An antibody Fv against 6-carboxy-5,6,7,8-tetrahydropterin synthase

Our starting design was an antibody Fv that sat across helices and neighbouring loops of 6-carboxy-5,6,7,8-tetrahydropterin synthase from Pseudomonadota. Every structure and outcome here was computed, so these effects are plausible but untested by experiment.

The target sequence: MEIFVKFDFAASRRLTKLPEAHPCSRVHGHTFEVQITLVGEVDPSTGFMVDFSFVEQKLDDVKAVVDHRYLNDINGLENPTTEILAQWLWQYLSRDLSTLTTISVQEHYSRGVTYRGD

The starting design: VH: QVQLQQSGAELARPGASVKLSCKATGYSFKNIVIQWVKQRPGQGMEWIGAIVAGYSITRYTQKFKGKATLTADKSSSTAFMQLRSLASEDSAVYYCARNASEDSPNDLAYWGQGTTLTVSS VL: QAVVTQESALTTSPGETVTLTCRSSTGAVTEIIYANWVQEKPDHLFTGLIGGTSNRFPGVPARFSGSLIGDKAALTITGAQTEDEAIYFCALQYNLKFVFGGGTKLTVL

Predicted starting complex, target first:
Amino acid sequence: MEIFVKFDFAASRRLTKLPEAHPCSRVHGHTFEVQITLVGEVDPSTGFMVDFSFVEQKLDDVKAVVDHRYLNDINGLENPTTEILAQWLWQYLSRDLSTLTTISVQEHYSRGVTYRGD
Amino acid sequence: QVQLQQSGAELARPGASVKLSCKATGYSFKNIVIQWVKQRPGQGMEWIGAIVAGYSITRYTQKFKGKATLTADKSSSTAFMQLRSLASEDSAVYYCARNASEDSPNDLAYWGQGTTLTVSS
Amino acid sequence: QAVVTQESALTTSPGETVTLTCRSSTGAVTEIIYANWVQEKPDHLFTGLIGGTSNRFPGVPARFSGSLIGDKAALTITGAQTEDEAIYFCALQYNLKFVFGGGTKLTVL
Repeated sequence: MEIFVKFDFAASRRLTKLPEAHPCSRVHGHTFEVQITLVGEVDPSTGFMVDFSFVEQKLDDVKAVVDHRYLNDINGLENPTTEILAQWLWQYLSRDLSTLTTISVQEHYSRGVTYRGD
Repeated sequence: QVQLQQSGAELARPGASVKLSCKATGYSFKNIVIQWVKQRPGQGMEWIGAIVAGYSITRYTQKFKGKATLTADKSSSTAFMQLRSLASEDSAVYYCARNASEDSPNDLAYWGQGTTLTVSS
Repeated sequence: QAVVTQESALTTSPGETVTLTCRSSTGAVTEIIYANWVQEKPDHLFTGLIGGTSNRFPGVPARFSGSLIGDKAALTITGAQTEDEAIYFCALQYNLKFVFGGGTKLTVL
């Protein structure tokens, strides 16, 4: 069985590997929508696959690091493309979420990045 | 008290397969991550992969995809690693390791005694 | 792929403080890159010491501590004992996978 959990955060960034004329080379803001997917089996003794409060605590922890921040000031996010941000969030969350299978990051409603740990 | 008991030494011919075991005692196997590590003499440690035993979720280093297969049997609290298409470079000591706490699932806290595999040419 | 580098050998004396380091080729070892420290004694005796960079496992003596120092993970033995003579491996966790260092042989004379 797969479950998903979502959170969002607002942050500013600039993309440091772009030409100066490119708009994203300047500081700009996004609301990022994040979805994670975990896999597991329903525990017959409880009827739940996972303790959602444990997962949500880990999401709150990472949100406290990135929300309302300038991403470029965070170690590992010095060039914070949406792809690099997805990999960074994966690295952060997979430390404690052993059944994590995907992370999706959207900066725009019509497009985003999905990362599977490879 | 947590202990990991690994299967005994193996001698194999090139091209054969072997299945190594790692039995965990002292705790439920369901919510345990078993890590597998290779050590060759004079060379460091290589992480092979891991299995989340309760869910049979596996991870592998790219080098060991297709070489190693990790499985687990919940009823016997035993994790297994099958190595196929054995060659001389597969001669090593193989360890299993596991976490101490469900909240820190990827920790290398408790180690088995190792299983020596010798692939003779 | 990351290459993890440790001192090949260090020598200390009983009662001294010694620090072993663990460096990554991909950049600084940051707080989101968990380090584990593992002790190998003779007869293939492996014991986990530290996980999550700084968390001592149950039963590990208090003289062992883990930290980040500059851009490296570090294992500090405060008041080394002769029984601490061993090989010490660090393992850095990237993407649910571990990369091991080459190990540091610690001699206690």

Antibody residues carry H: or L: for the heavy or light chain, and target residues have no prefix. Numbering is sequential along each chain and follows no antibody scheme.

The heavy chain's CDR-H2 lay over the target's Val39, Gly40, Glu41, Ser98 and Thr99, while CDR-H3 met the helix end at Ser94, Arg95 and Asp96. The light chain took the preceding stretch, with L:Ile32 against Trp88, Gln91 and Tyr92, and CDR-L3 reaching from Trp90 to Asp118. In each round, a script mutated the best design so far, the incumbent.

We began with H:R59N in CDR-H2, where the arginine hydrogen-bonded to the backbone of Leu100. The mutant was flagged as probably a looser binder than the incumbent. It had no reliable pose, so its contacts could not be read. Asparagine is much shorter and uncharged, and may have lacked the reach. The starting design stayed.

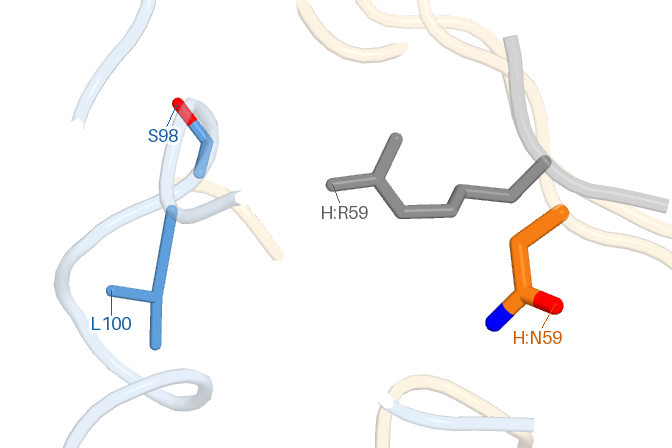
H:R59N is shown near Ser98 and Leu100, with the old side chain gray, the new one orange and target residues blue. The close-ups each come from a single predicted structure, whose polar contacts are dashed; the discussion ignores those that don't recur across predictions.

Next came H:Y55V + H:N106D. The CDR-H2 tyrosine rested on Gly40, Glu41 and Thr99, and the CDR-H3 asparagine hydrogen-bonded to the backbone of Ser94 and Arg95. The pair made predicted binding far weaker and was dropped. The model could not place this mutant with confidence. Valine covers less surface, and aspartate cannot donate a side-chain hydrogen bond to a carbonyl, so either might have been responsible.

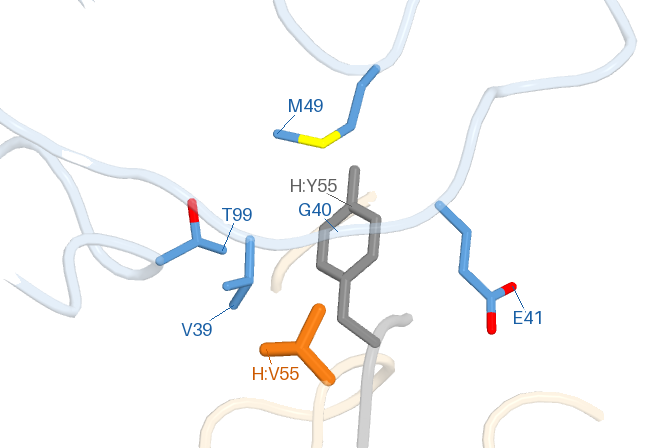
H:Y55V is shown with Val39, Gly40, Glu41, Met49 and Thr99.

Round three was H:G54Y, at a CDR-H2 glycine that only grazed Glu41. Checked in silico, it looked like an upgrade and became the incumbent. The tyrosine both lay against Glu41 and hydrogen-bonded to it. It apparently filled unused space, with a ring for the glutamate's carbon chain and a hydroxyl suited to its carboxylate.

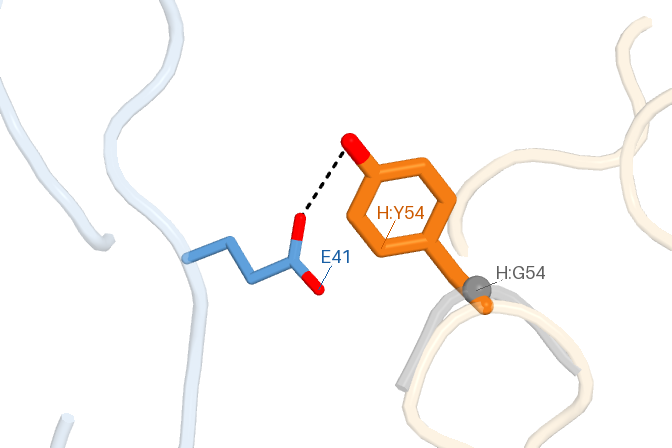
H:G54Y is shown beside Glu41.

With H:Tyr54 in place, we turned to L:L96S in CDR-L3, where leucine leaned on Ser94. This was flagged as probably tighter than the incumbent and carried forward. The serine hydrogen-bonded to both the side chain and backbone of Ser94, suggesting that a small polar group suited this polar spot. It came out ahead even though L:Asn95 lost its hydrogen bonds to Trp90 and Gly117, and H:Glu102 moved near the like-charged Asp51.

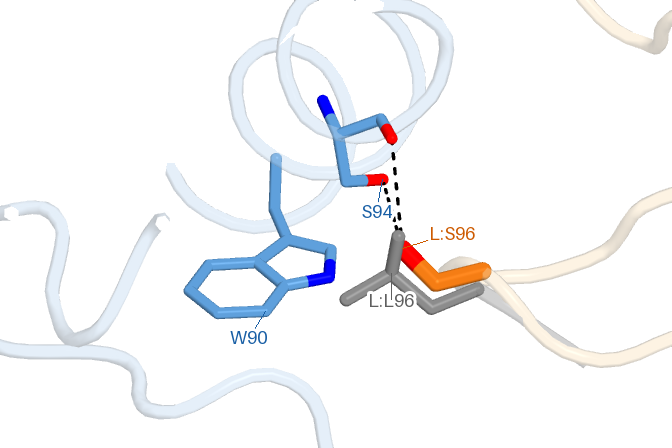
L:L96S is shown with Trp90 and Ser94.

Round five was H:V52P, at a CDR-H2 valine nestled against Ser98. It made modelled binding far weaker and was discarded. Proline hardly reached Ser98, and H:Tyr54 lost its hold on Glu41, while several polar contacts shifted nearby. Proline's constrained backbone probably reshaped the loop, spreading the damage beyond one residue.

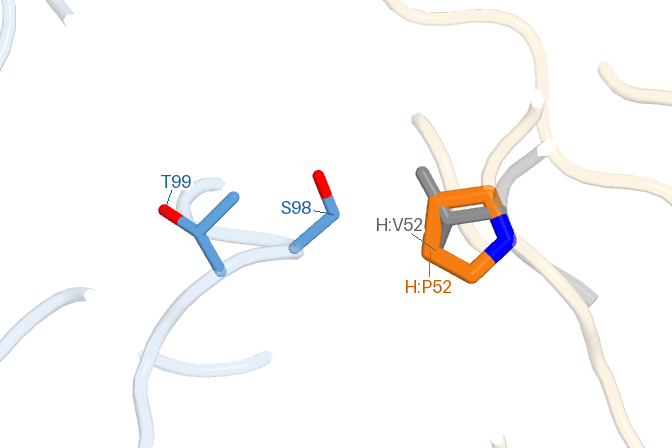
H:V52P is shown with Ser98 and Thr99.

Then came L:K97R in CDR-L3. This lysine had begun in a salt bridge with Asp118, but by now had no stable partner. In silico, the swap looked like a wash, and lysine stayed. Arginine found the backbone of Gly117, while a salt bridge from H:Lys30 to Glu41 disappeared. Either long, positive side chain seemed acceptable here.

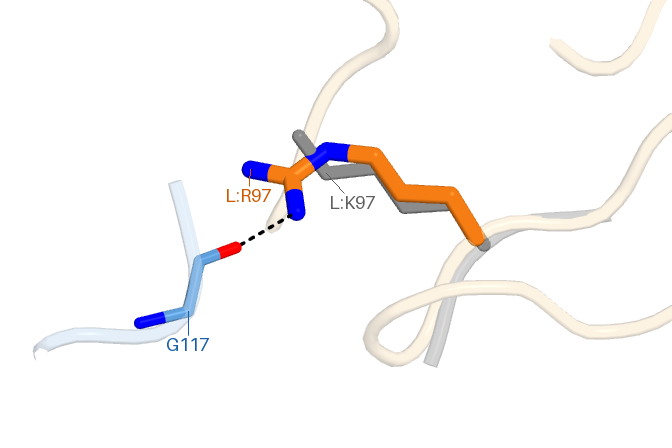
L:K97R is shown near Gly117.

Round seven combined H:D103T + L:Y34L. The CDR-H3 aspartate touched Phe54, and the CDR-L1 tyrosine lay along Arg95 and hydrogen-bonded to Asp96. The pair was flagged as probably looser and set aside. Threonine left Phe54, and leucine kept Arg95 but lost Asp96. H:Asn106 also lost its bond to the Arg95 backbone, although contacts formed elsewhere. This round alone could not divide the blame.

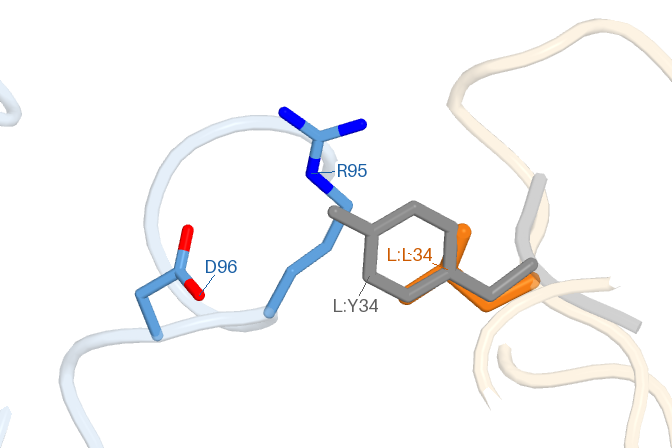
L:Y34L is shown with Arg95 and Asp96.

Next was H:Y55L, at the tyrosine now covering Val39, Gly40 and Thr99. It made predicted binding weaker, so tyrosine remained. Leucine gave up all three and touched only Glu41. Glycine leaves the target's backbone exposed, and a flat ring of the right size probably lay on it better than a branched chain could.

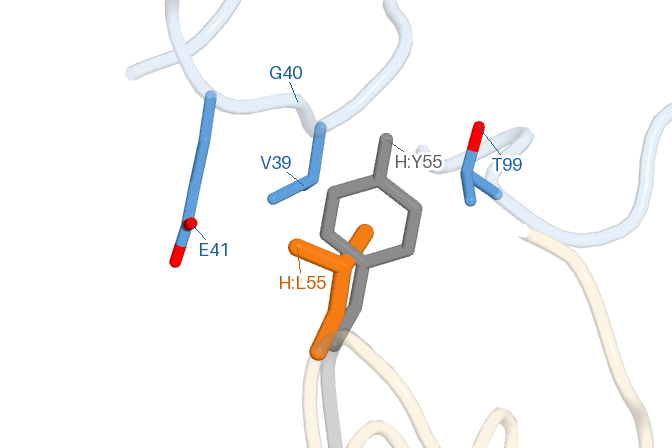
H:Y55L is shown with Val39, Gly40, Glu41 and Thr99.

Round nine paired L:E31H + L:Y94W. The CDR-L1 glutamate bonded to Arg95 through its own backbone, and the CDR-L3 tyrosine just brushed Gln91. Checked in silico, the pair looked like a downgrade and was dropped. Both contacts persisted, but L:Ser96 lost its bond to the Ser94 backbone. Removing a negative charge near Arg95 or adding bulk to CDR-L3 might have mattered, though neither was isolated.

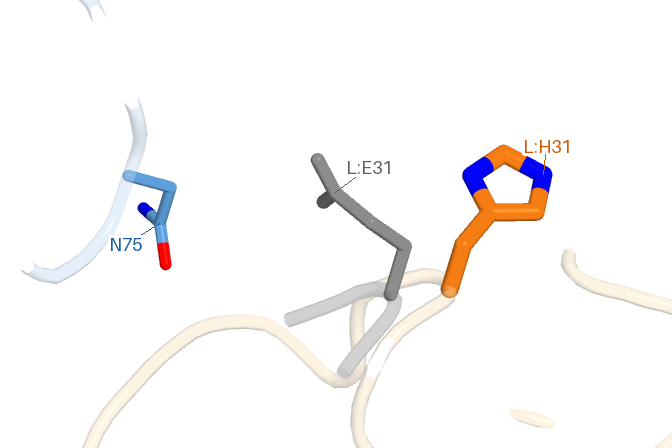
L:E31H is shown near Asn75.

We then came to H:E102Y, at the CDR-H3 glutamate close to Asp51. It was flagged as probably indistinguishable from the incumbent and was not kept. The tyrosine removed the like-charge pairing but scarcely met Phe54. Perhaps the repulsion had been mild, and the ring found too little surface to help.

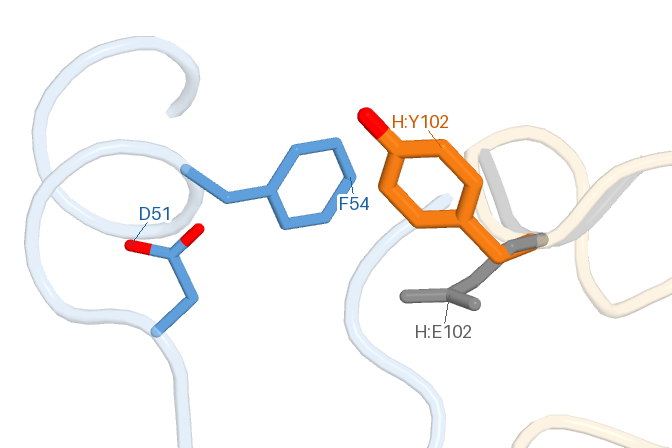
H:E102Y is shown with Asp51 and Phe54.

Round eleven, H:Y55W, returned to the tyrosine over Val39, Gly40 and Thr99. It made computed binding weaker, and the incumbent stood. Tryptophan kept those partners and added Glu41, so the contacts did not explain the loss. Taken with leucine, this suggested a preference for tyrosine's particular shape or hydroxyl.

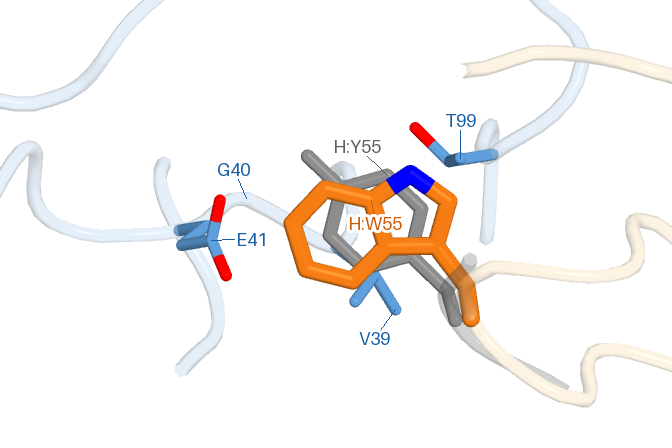
H:Y55W is shown with Val39, Gly40, Glu41 and Thr99.

Next, L:Y34L was tried alone, again replacing the tyrosine that met Arg95 and Asp96. In silico it looked like a downgrade and was rejected. Leucine still touched Arg95, but the Asp96 bond went, as did the contacts of H:Asp103 with Phe54 and H:Asn106 with Arg95. Tyrosine may therefore have helped position CDR-H3. This mutation could account for round seven's loss, leaving the effect of H:D103T unknown.

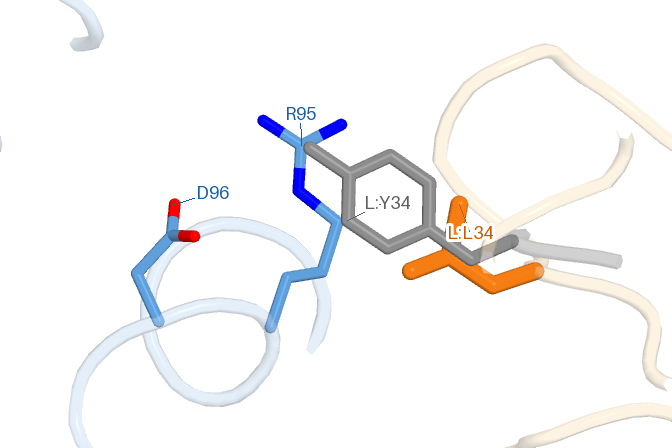
L:Y34L, as a single mutation, is shown with Arg95 and Asp96.

Round thirteen was H:P105M, at the CDR-H3 proline seated on Asp96 and Ser98. It was flagged as probably far looser than the incumbent and discarded. Methionine retained only Ser98, and H:Asp103 came off Phe54. The compact, rigid proline had likely held the loop in a shape that fitted the helix end.

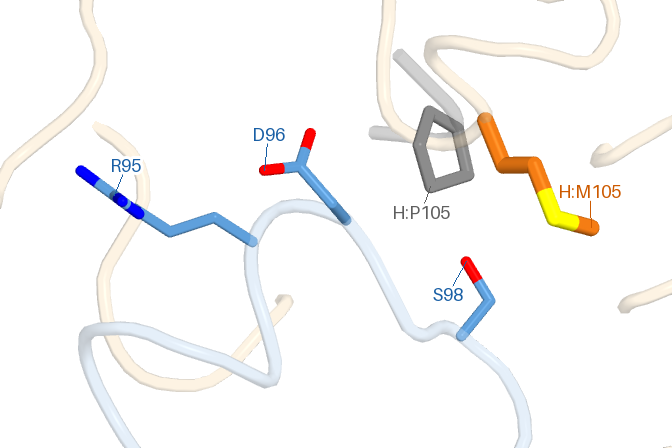
H:P105M is shown with Arg95, Asp96 and Ser98.

Then came H:I57V + L:N95M. The CDR-H2 isoleucine touched Val39 and Thr99, while the CDR-L3 asparagine rested on Trp90 and bonded to Gln91 through its backbone. Together they made predicted binding stronger, giving a new incumbent. Valine kept the same partners. Methionine kept the backbone bond and spread across Gln87, Trp90 and Gln91, as a flexible, nonpolar chain can. L:Ser96 traded its Ser94 backbone bond for one to Trp90, H:Arg59 regained a lapsed bond to Leu100, and L:Tyr34 lost its bond to Asp96. Broader packing was a plausible cause, but neither mutation was tested alone.

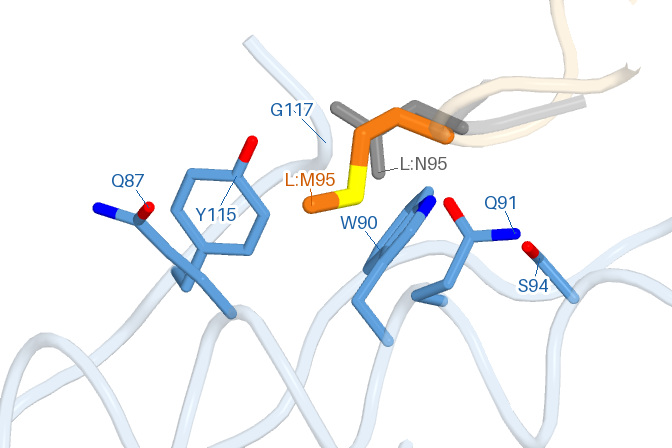
L:N95M is shown with Gln87, Trp90, Gln91, Ser94, Tyr115 and Gly117.

On that background, round fifteen tried L:T30L + L:Y94F. The CDR-L1 threonine touched Asn75, and the tyrosine still only skimmed Gln91. Checked in silico, the pair looked like a wash and was not adopted. Both replacements made the same contacts, while the backbone bond from L:Glu31 to Arg95 disappeared. Neither hydroxyl seemed essential, although opposing effects could have cancelled.

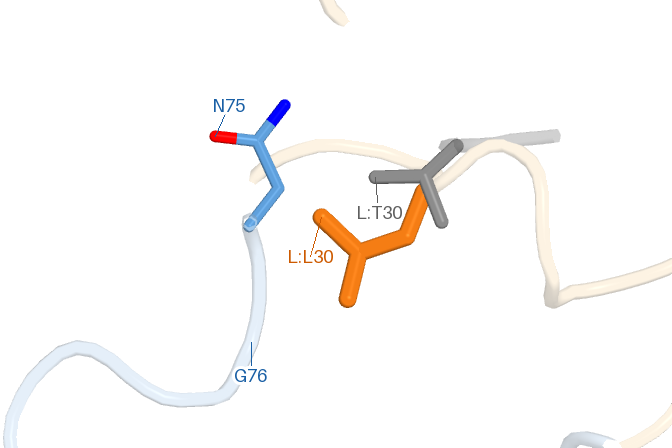
L:T30L is shown with Asn75 and Gly76.

Next was L:Y34W + L:Y94G, replacing the tyrosine along Arg95 and the one at the edge of Gln91. The pair was flagged as probably far looser and dropped. No dependable pose emerged. Tryptophan might have crowded the interface, or glycine might have slackened CDR-L3, and the two could not be separated.

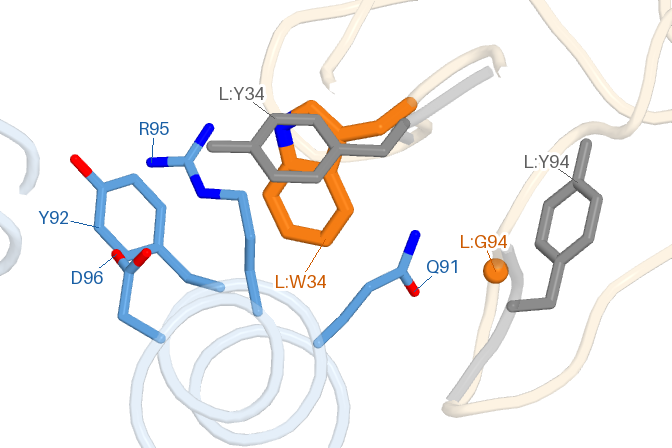
L:Y34W + L:Y94G is shown with Gln91, Tyr92, Arg95 and Asp96.

Round seventeen was L:Y34I, at the tyrosine whose remaining partner was Arg95. It made modelled binding weaker, and the incumbent held. Isoleucine still touched Arg95, and L:Ile32 joined it there. Since the Asp96 bond was already absent, its loss could not be the reason. As with leucine, an aliphatic chain was probably a poor substitute for a ring beside arginine's flat, charged head.

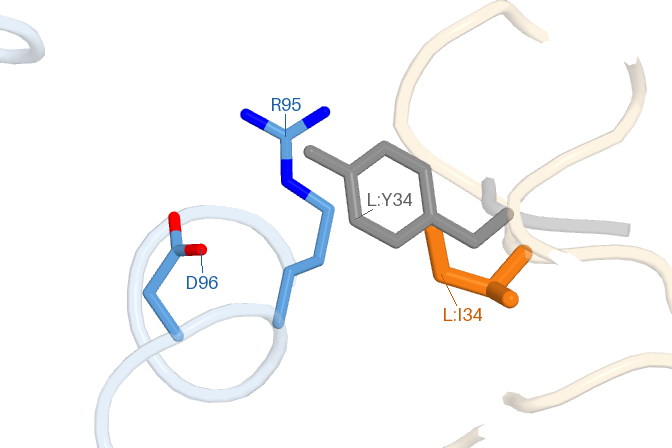
L:Y34I is shown with Arg95 and Asp96.

The best design overall was thus the one from round fourteen, carrying H:G54Y + H:I57V + L:N95M + L:L96S. It was predicted to bind far better than the start, with moderate confidence in the modelled interface.

Its sequence: VH: QVQLQQSGAELARPGASVKLSCKATGYSFKNIVIQWVKQRPGQGMEWIGAIVAYYSVTRYTQKFKGKATLTADKSSSTAFMQLRSLASEDSAVYYCARNASEDSPNDLAYWGQGTTLTVSS VL: QAVVTQESALTTSPGETVTLTCRSSTGAVTEIIYANWVQEKPDHLFTGLIGGTSNRFPGVPARFSGSLIGDKAALTITGAQTEDEAIYFCALQYMSKFVFGGGTKLTVL

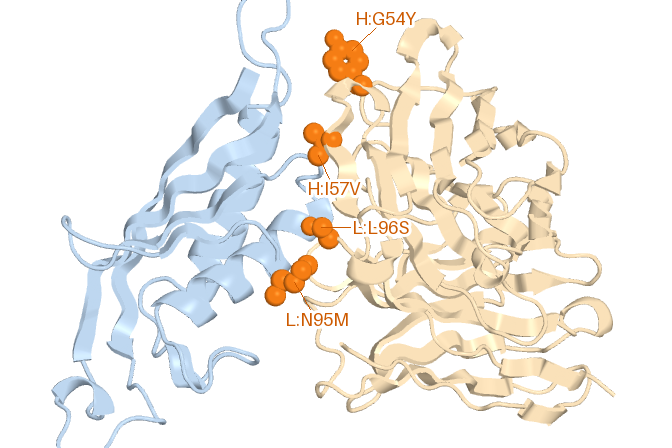
The final complex is shown with the target pale blue, the binder pale orange and side chains differing from the start as orange spheres.

So what did this target want from a binder? Over the patch from Val39 to Glu41 and at Ser98 and Thr99, the predictions favored tyrosines at H:54 and H:55, flanked by compact hydrophobic residues at H:52 and H:57, with a long arginine at H:59 reaching the target's backbone. At the helix end they favored a rigid proline at H:105 and tyrosine at L:34 against Arg95, with H:Asn106 supplying backbone-directed hydrogen bonds. Along the helix, L:Ile32 packed throughout, and the predictions favored a small polar serine at L:96 facing Ser94 and Trp90. Methionine at L:95 also fitted, though it shared its credit with H:Val57.

The predictions went against putting proline at H:52 or replacing it with methionine at H:105, shortening H:Arg59, swapping L:Tyr34 for an aliphatic residue, and exchanging H:Tyr55 for either leucine or tryptophan. The changes tried at H:102, L:97 and L:30 offered no predicted gain. Overall, the model favored side chains matched in size and polarity to their patch, on loops that kept their shape.